A leucine sat at the very end of a helix in SarZ, an HTH-type transcriptional regulator from Bacillota, its greasy side chain next door to a polar asparagine. The surface around it was the site for a nanobody design, in which each mutant was compared with the best design so far, called the reference. Every structure here, and every gain, loss or tie, was a computational estimate rather than a measurement.

The target sequence: MEKHSIGRYIASIYRYQSILINKQFEQYGIGCGQHTILINIALNPGINQKDLSERVKIDRANTHRAIKKLEALGYIHTDRDEDDKQIIRSCLTEKGEKLMPSIKSGLHDITEIMIKNFEDPEREEITNLLQKIEENVQKYVKSLRDDS

The starting nanobody, numbered sequentially rather than by an antibody scheme: QVQLVESGGGLVQAGGSLRLSCAASGRVSSIEAMGWFRQAPGKEREIVGAIELAFRVEYYADSVRGRVTISRDYAQNTVYLQMNSLKPEDTAVYYCAAELRNTGFRIYLESEYDYWGQGTQVTVSS

This is the structural model for those sequences.
Amino acid sequence: MEKHSIGRYIASIYRYQSILINKQFEQYGIGCGQHTILINIALNPGINQKDLSERVKIDRANTHRAIKKLEALGYIHTDRDEDDKQIIRSCLTEKGEKLMPSIKSGLHDITEIMIKNFEDPEREEITNLLQKIEENVQKYVKSLRDDS
Amino acid sequence: QVQLVESGGGLVQAGGSLRLSCAASGRVSSIEAMGWFRQAPGKEREIVGAIELAFRVEYYADSVRGRVTISRDYAQNTVYLQMNSLKPEDTAVYYCAAELRNTGFRIYLESEYDYWGQGTQVTVSS
């Protein structure tokens, strides 16, 4: 009997979740990736691009592209740091602030699609197990960088 | 209905560390964010740090950035504040707070929090 790899499920779920996110937020001009960047700017006003890239686990180039897109859409504004003009910091605009409840609600809807048939104990259990998986992988990946 | 109980406060010398705990009970599955605030004598209550629980996004006030870490134990419905390199300026009553409303991601704003603990005293001696 072949044991199913959790890696296959994670990859498949990520692809389907990305489709749902893109569909949910297309009316706002944003998609998968941009929503994550926007959320992290909302939670960390004035965050610089390096820190943002590290928090969202998206490389610097893609993070920069998302910032430029969000700025062009009017959801964020960027300013150069007072002390180091090479540092660019991001904050929400009023338009961006007004969008955030819709982003949160849309993500809740997507989560409900994924766990529709789960009882409350199962909802808590799956969250905990996914967090443990994430922590294990993050710790191991960090150890590879430190050893290289 | 959510109840929050802080513990772990006390007296510590400058340079020391403390770990505060916030145990949540009641409708804990509805909690969307948890925050730690502090109020020093004669000052307004201020944010120390907060965590948005669905996406594990953390916020820390500049005055404590790099010295504190928020973590959560899902099994025990407990949020922790690990404070290191404590300074006399960190002396305050520390409060745990919870947000249950879906009002956005402004977890750093005191007004977003619906439920509050009673507070625990942290005193840092020089």
């Amino acid at each position: 009997m072949e044991k199913h790899s959790i890696g296959r499920y994670i990859a498949s779920i990520y692809r389907y979740q990305s489709i749902l996110i893109n569909k949910q937020f297309e009316q706002y001009g944003i998609g998968c990736g941009q929503h994550t960047i926007l959320i992290n700017i909302a939670l960390n006003p004035g965050i610089n691009q390096k820190d943002l890239s590290e928090r969202v686990k998206i490389d610097r180039a893609n993070t920069h592209r998302a910032i430029k897109k969000l700025e062009a859409l009017g959801y964020i504004h960027t300013d150069r740091d007072e002390d180091d003009k090479q540092i660019i910091r991001s904050c929400l605009t009023e338009k961006g602030e007004k969008l955030m409840p819709s982003i949160k609600s849309g993500l809740h809807d997507i989560t409900e699609i994924m766990i529709k048939n789960f009882e409350d104990p199962e909802r808590e259990e799956i969250t905990n197990l996914l967090q443990k998986i994430e922590e294990n992988v993050q710790k191991y990946v960090k150890s590879l960088r430190d050893d290289s | 209905q959510v109840q929050l109980v802080e513990s772990g406060g006390g007296l510590v010398q400058a340079g020391g560390s403390l770990r505060l705990s916030c145990a949540a009970s009641g409708r804990v599955s509805s909690i969307e964010a948890m925050g730690w605030f502090r109020q020093a004598p004669g000052k307004e209550r201020e944010i120390v740090g907060a965590i948005e629980l669905a996406f594990r996004v953390e916020y820390y006030a500049d005055s404590v950035r790099g010295r504190v870490t928020i973590s959560r134990d899902y099994a025990q419905n407990t949020v922790y504040l690990q404070m290191n390199s404590l300074k006399p300026e960190d002396t305050a009553v520390y409060y745990c707070a919870a947000e249950l409303r879906n009002t956005g991601f402004r977890i750093y704003l005191e007004s977003e929090y619906d439920y509050w603990g009673q507070g625990t005293q942290v005193t840092v001696s020089s």

When Phe105Ile was applied in the nanobody's CDR3 loop, binding was predicted to weaken. An aromatic ring became a smaller, branched side chain, but neither design could be placed reliably on SarZ, so no contact explained the loss.

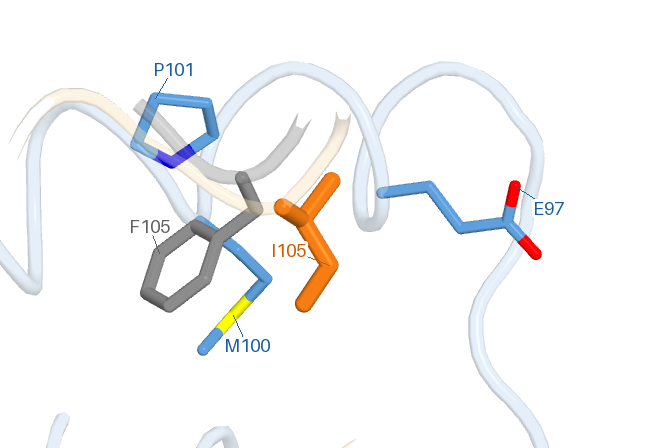
Phe105Ile near target Glu97, Met100 and Pro101, with the old binder laid onto the new pose (old side chain gray, new orange, target residues blue). Throughout, dashed lines are the polar contacts of just the one model drawn; some don't hold up in repeat predictions, and the text doesn't count them.

The predicted effect of Val57His/Glu58Asp/Arg101Gly on target engagement was about neutral. In CDR2, His57 rested on target Leu43, and Asp58 grazed target Asn44 and Arg55, while Gly101 in CDR3 just reached target Lys104. The starting design stayed the reference.

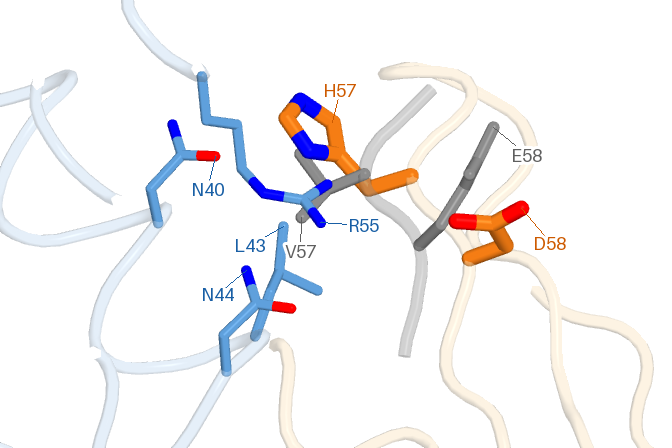
Val57His/Glu58Asp beside target Asn40, Leu43, Asn44 and Arg55.

Arg56Tyr/Val57Thr/Phe105Asp was modelled as a probably worse binder. It removed a positive charge from CDR2 and put a negative one in CDR3, but without a dependable pose the cause remained unclear.

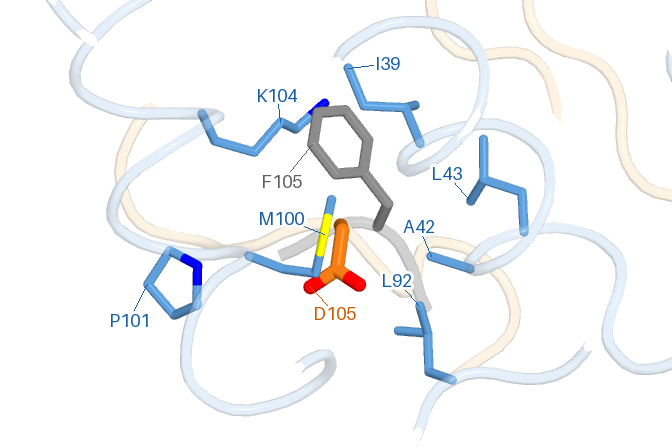
Phe105Asp among target Ile39, Leu43, Met100 and Lys104.

With Phe55Tyr applied in CDR2, contact with the target was expected to strengthen. The added hydroxyl was the only change, and the previously unsettled nanobody now placed this ring against target Ile39. No specific hydrogen bond accounted for the gain. This mutant became the reference.

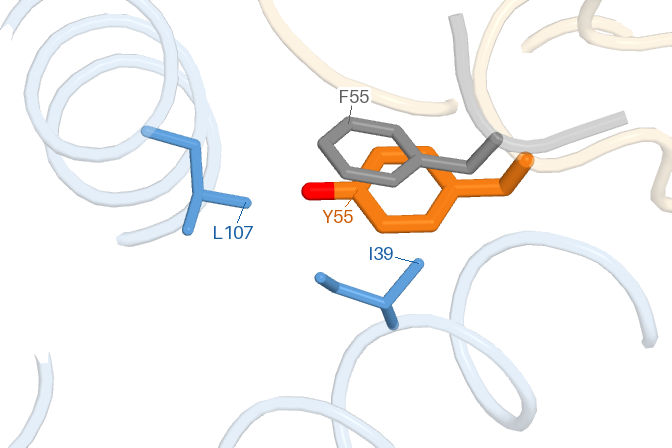
Phe55Tyr beside target Ile39 and Leu107.

Phe105Trp improved predicted engagement and was carried forward. The phenylalanine had lain against target Ile39, Leu43, Met100 and Lys104; the tryptophan kept Met100 and otherwise met Ala42, Leu92 and Glu97. Its broader ring plausibly covered this largely nonpolar patch better.

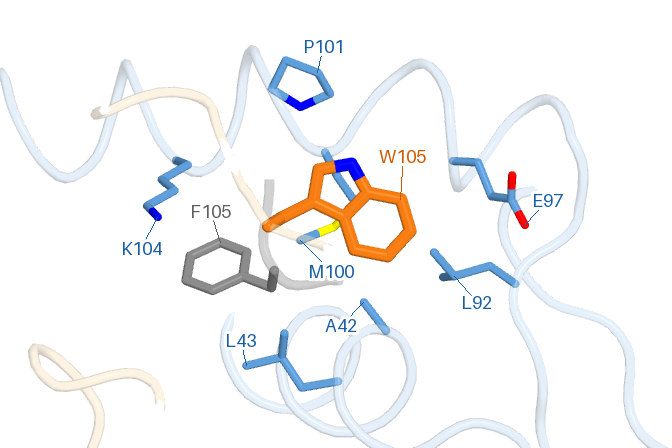
Phe105Trp among target Ala42, Leu43, Leu92, Glu97 and Met100.

Leu109Lys, further along CDR3, was computed to be a probably poorer binder. Neither the leucine nor the charged lysine held a lasting contact with SarZ, so any effect was presumably indirect, perhaps through the shape of the loop.

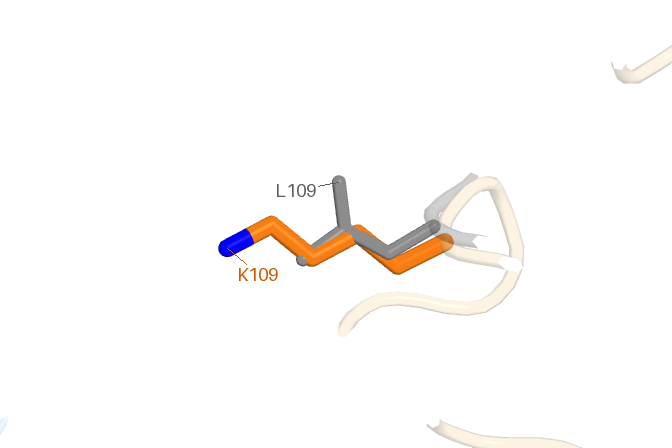
Leu109Lys, with no target residue close enough to draw.

When Tyr55Phe/Trp105Phe/Ile107Val was applied, binding was predicted to weaken. Binder Phe55 still met target Ile39 and Leu107, and Val107 in CDR3 still met target Leu43, while binder Phe105 lay on target Leu43, Met100 and Lys104. Binder Arg56 gained a salt bridge to target Glu134, but binder Glu32 lost its hydrogen bond to target His108. Undoing two earlier gains could explain the result without implicating the valine.

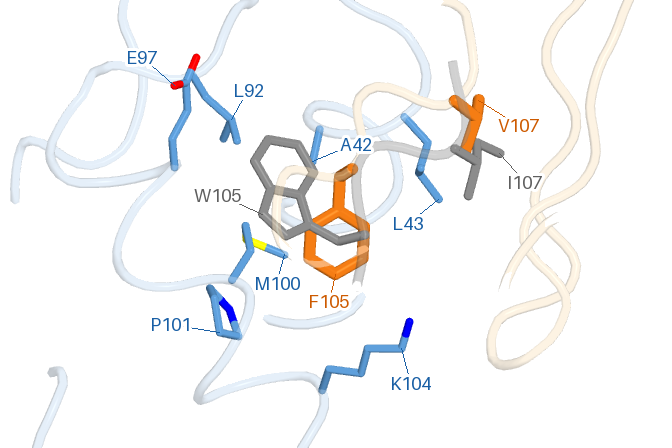
Trp105Phe/Ile107Val near target Ala42, Leu43, Met100 and Lys104.

Val57Leu reduced modelled engagement relative to the reference. The longer CDR2 side chain reached target Ile39 as well as Leu43, but the nanobody shifted. Binder Glu32, Glu52 and Tyr55 lost their contacts with target His108, Leu43 and Ile39, respectively, and framework Arg65 approached the target's similarly positive Arg55. The extra reach apparently cost more than it earned.

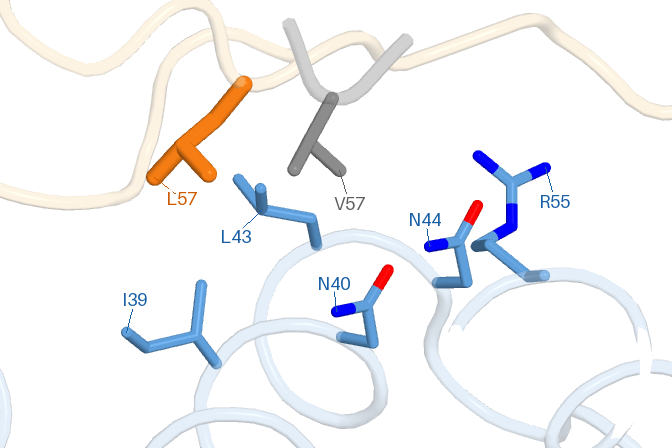
Val57Leu beside target Ile39, Leu43, Asn44 and Arg55.

Ser29Arg/Val57Ile came out of the calculation as probably a far worse binder. Previously, Ser29 in CDR1 had no stable partner and binder Val57 leaned on target Leu43. The mutant had no reliable pose, and the blame could not be assigned to either mutation.

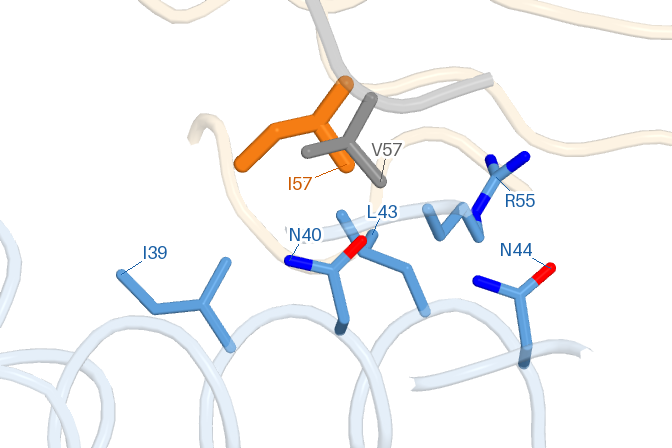
Val57Ile near target Ile39, Asn40, Leu43 and Asn44.

With Arg106Lys applied in CDR3, binding was expected to weaken. Lysine kept the arginine's salt bridge to target Glu97 and also lay against that residue, so the contacts offered no clear reason for the decline.

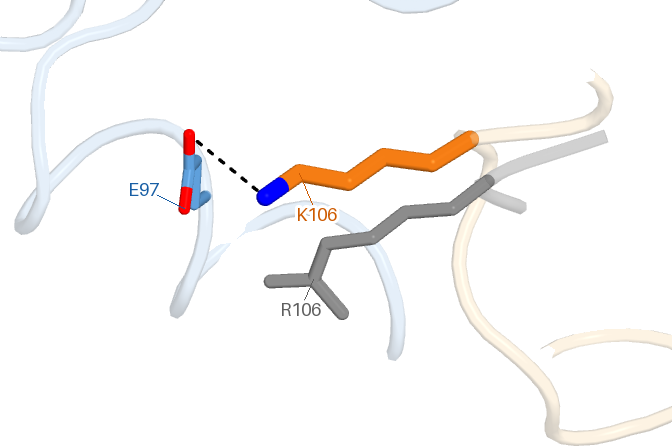
Arg106Lys beside target Glu97.

The predicted effect of Ser29Arg/Arg101Tyr/Thr103Pro was improved engagement, making it the reference. Arg29 gave CDR1 a salt bridge to target Glu124. In CDR3, Tyr101 settled against target Lys104, which the like-charged arginine had only brushed, and Pro103 kept the threonine's contact with target Pro101, possibly stiffening the loop. Binder Arg56 paired with target Glu134, and binder Asn102 gained a backbone hydrogen bond to target Lys104, although binder Glu32 and Tyr55 let go of target His108 and Leu107. The credit belonged to the three mutations as a set.

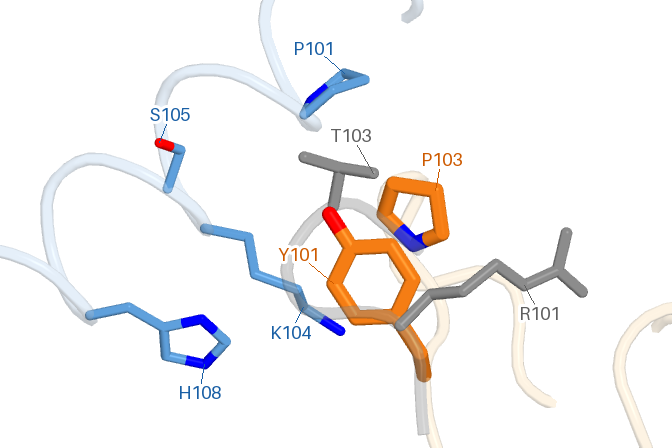
Arg101Tyr/Thr103Pro near target Pro101, Lys104, Ser105 and His108.

Tyr55Met/Arg106Lys was modelled as a probably better binder, and both mutations were kept. Flexible methionine took over the ring's contact with target Ile39, and the lysine formed a salt bridge to target Glu97, which the arginine by now scarcely touched. Binder Arg29 lost its packing against target Glu124, and binder Arg56 a salt bridge to target Glu135. Arg106Lys alone had hurt earlier, so either the methionine or the changed background may have made the difference.

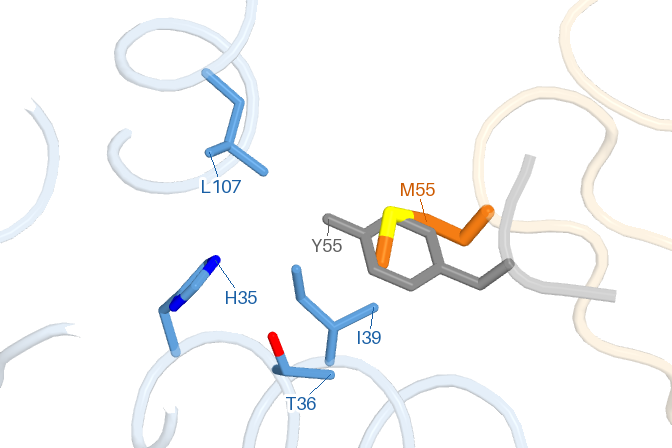
Tyr55Met among target His35, Thr36, Ile39 and Leu107.

When Tyr59His/Gly104Pro was applied, predicted binding fell sharply. Tyr59 in CDR2 had rested on target Asn44, and Gly104 in CDR3 had skimmed target Ala42 and Met100; the mutant could no longer be placed with confidence. Proline may have forbidden a backbone shape that glycine allowed, though losing the tyrosine could also have mattered.

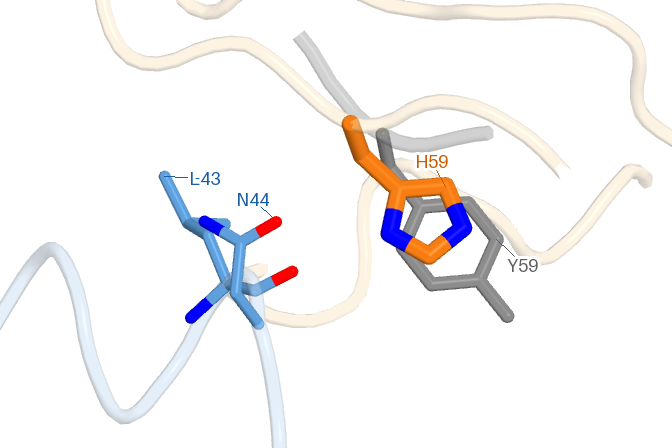
Tyr59His beside target Leu43 and Asn44.

Arg56Asn/Pro103Glu/Trp105Leu lowered computed engagement. In the reference, binder Trp105 now lay across target Ile39, Leu43, Met100 and Lys104 and hydrogen-bonded to the Met100 backbone. Leucine, whose side chain cannot make that bond, reached only Ile39, Ala42 and Leu43. Binder Glu103 merely grazed target Pro101 and its neighbours, and binder Asn56 gave up the salt bridge to target Glu134. The pose shifted, pairing binder Glu52 with target Lys104 but breaking binder Glu58's backbone hydrogen bonds to target Asn44 and Arg55.

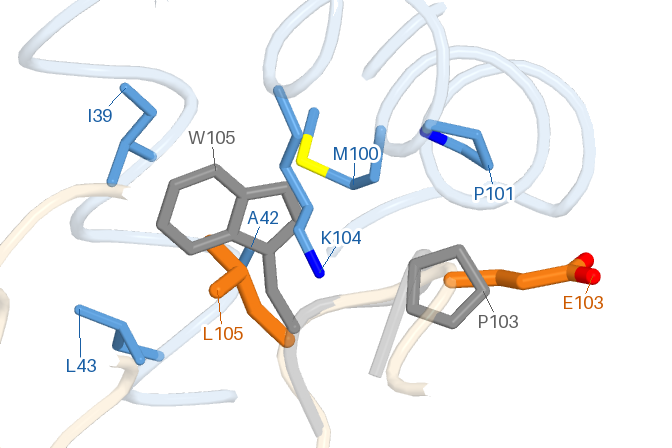
Pro103Glu/Trp105Leu near target Ile39, Leu43, Met100 and Pro101.

Tyr59Leu/Tyr108Ile was predicted to be probably a much poorer binder. Leu59 in CDR2 kept target Asn44 and added Leu43, but Ile108 in CDR3 lost the tyrosine's seat on target Pro45, and binder Glu58 lost its backbone hydrogen bond to target Asn44. This target loop seemed to suit a flat ring at one or both positions.

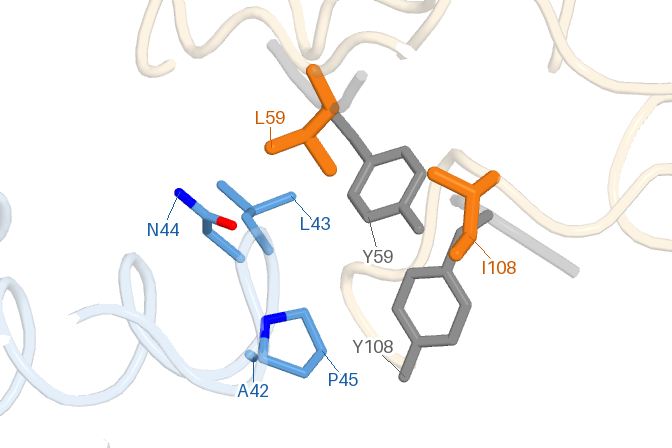
Tyr59Leu/Tyr108Ile beside target Ala42, Leu43, Asn44 and Pro45.

With Pro103Thr/Trp105Lys applied, binding was expected to weaken greatly. The proline had sat on target Pro101 and the tryptophan between target Leu43 and Met100, and no trustworthy pose survived their replacement. A charge in that greasy patch was a plausible culprit, though it was not tested alone.

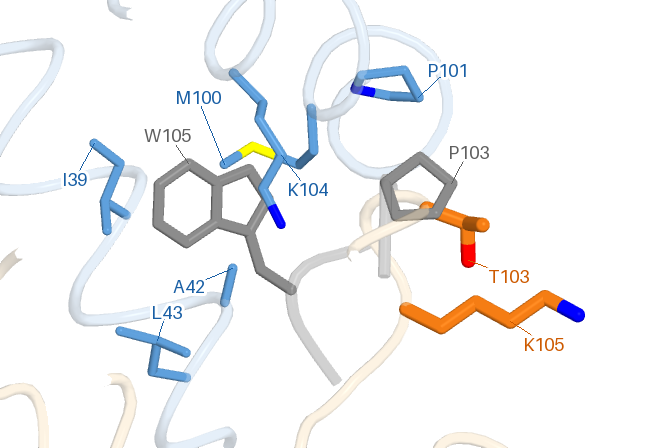
Pro103Thr/Trp105Lys laid onto the earlier design's pose, near target Leu43, Met100, Pro101 and Lys104.

Arg56Asn/Val57Ile/Glu99Val raised predicted engagement and became the reference. In CDR2, Ile57 kept the valine's contact with target Leu43 using a slightly larger branched side chain, while Asn56 abandoned the arginine's contacts with target Gln131 and Glu134. CDR3 position 99 had no steady partner before or after. The contacts did not explain the gain, and both CDR2 mutations had appeared in losing mutants, suggesting that context mattered.

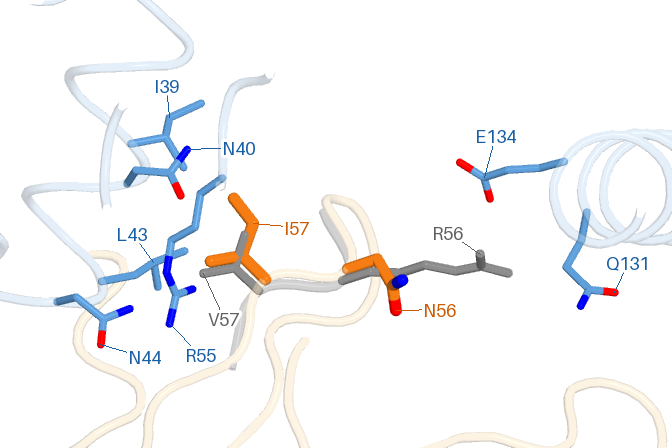
Arg56Asn/Val57Ile near target Ile39, Leu43, Gln131 and Glu134.

That mutant was the best overall, with a confidently modelled interface and far better predicted binding than the start. It carried Ser29Arg/Phe55Met/Arg56Asn/Val57Ile/Glu99Val/Arg101Tyr/Thr103Pro/Phe105Trp/Arg106Lys.

Its sequence: QVQLVESGGGLVQAGGSLRLSCAASGRVRSIEAMGWFRQAPGKEREIVGAIELAMNIEYYADSVRGRVTISRDYAQNTVYLQMNSLKPEDTAVYYCAAVLYNPGWKIYLESEYDYWGQGTQVTVSS

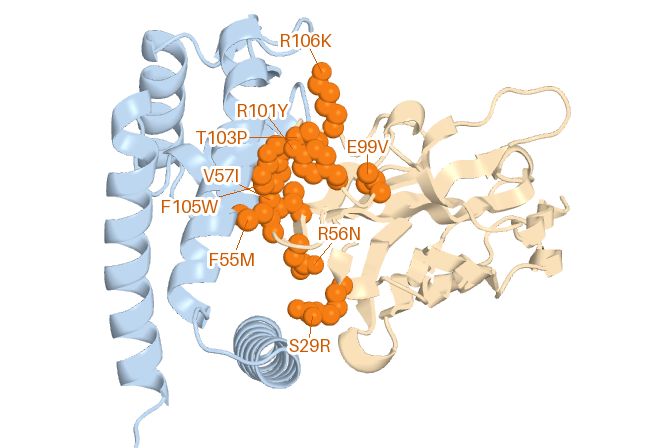
The final complex, with SarZ pale blue, the nanobody pale orange and side chains that differ from the start as orange spheres.

The predictions favored a binder that covered the nonpolar patch of target Ile39, Leu43 and Met100. Binder Trp105 spanned it, combining a broad ring with a hydrogen bond donor. Binder Met55 covered target Ile39, while binder Glu52, Ile57, Ile107 and Tyr108 surrounded target Leu43. At the target's Asn44 and Pro45, the favored designs kept binder Tyr59 and Tyr108, along with the backbone hydrogen bonds of binder Glu58.

Around that core, they matched charges: binder Arg29 with target Asp120 and Glu124, binder Glu32 with target Lys104, and binder Lys106 with target Glu97. They also set binder Pro103 against target Pro101. The predictions disfavored leucine at binder position 57 and lysine at 109. They also went against smaller or charged residues at 105, proline at 104 and replacing Tyr59 or Tyr108, although most of that evidence came from mutations made in combination.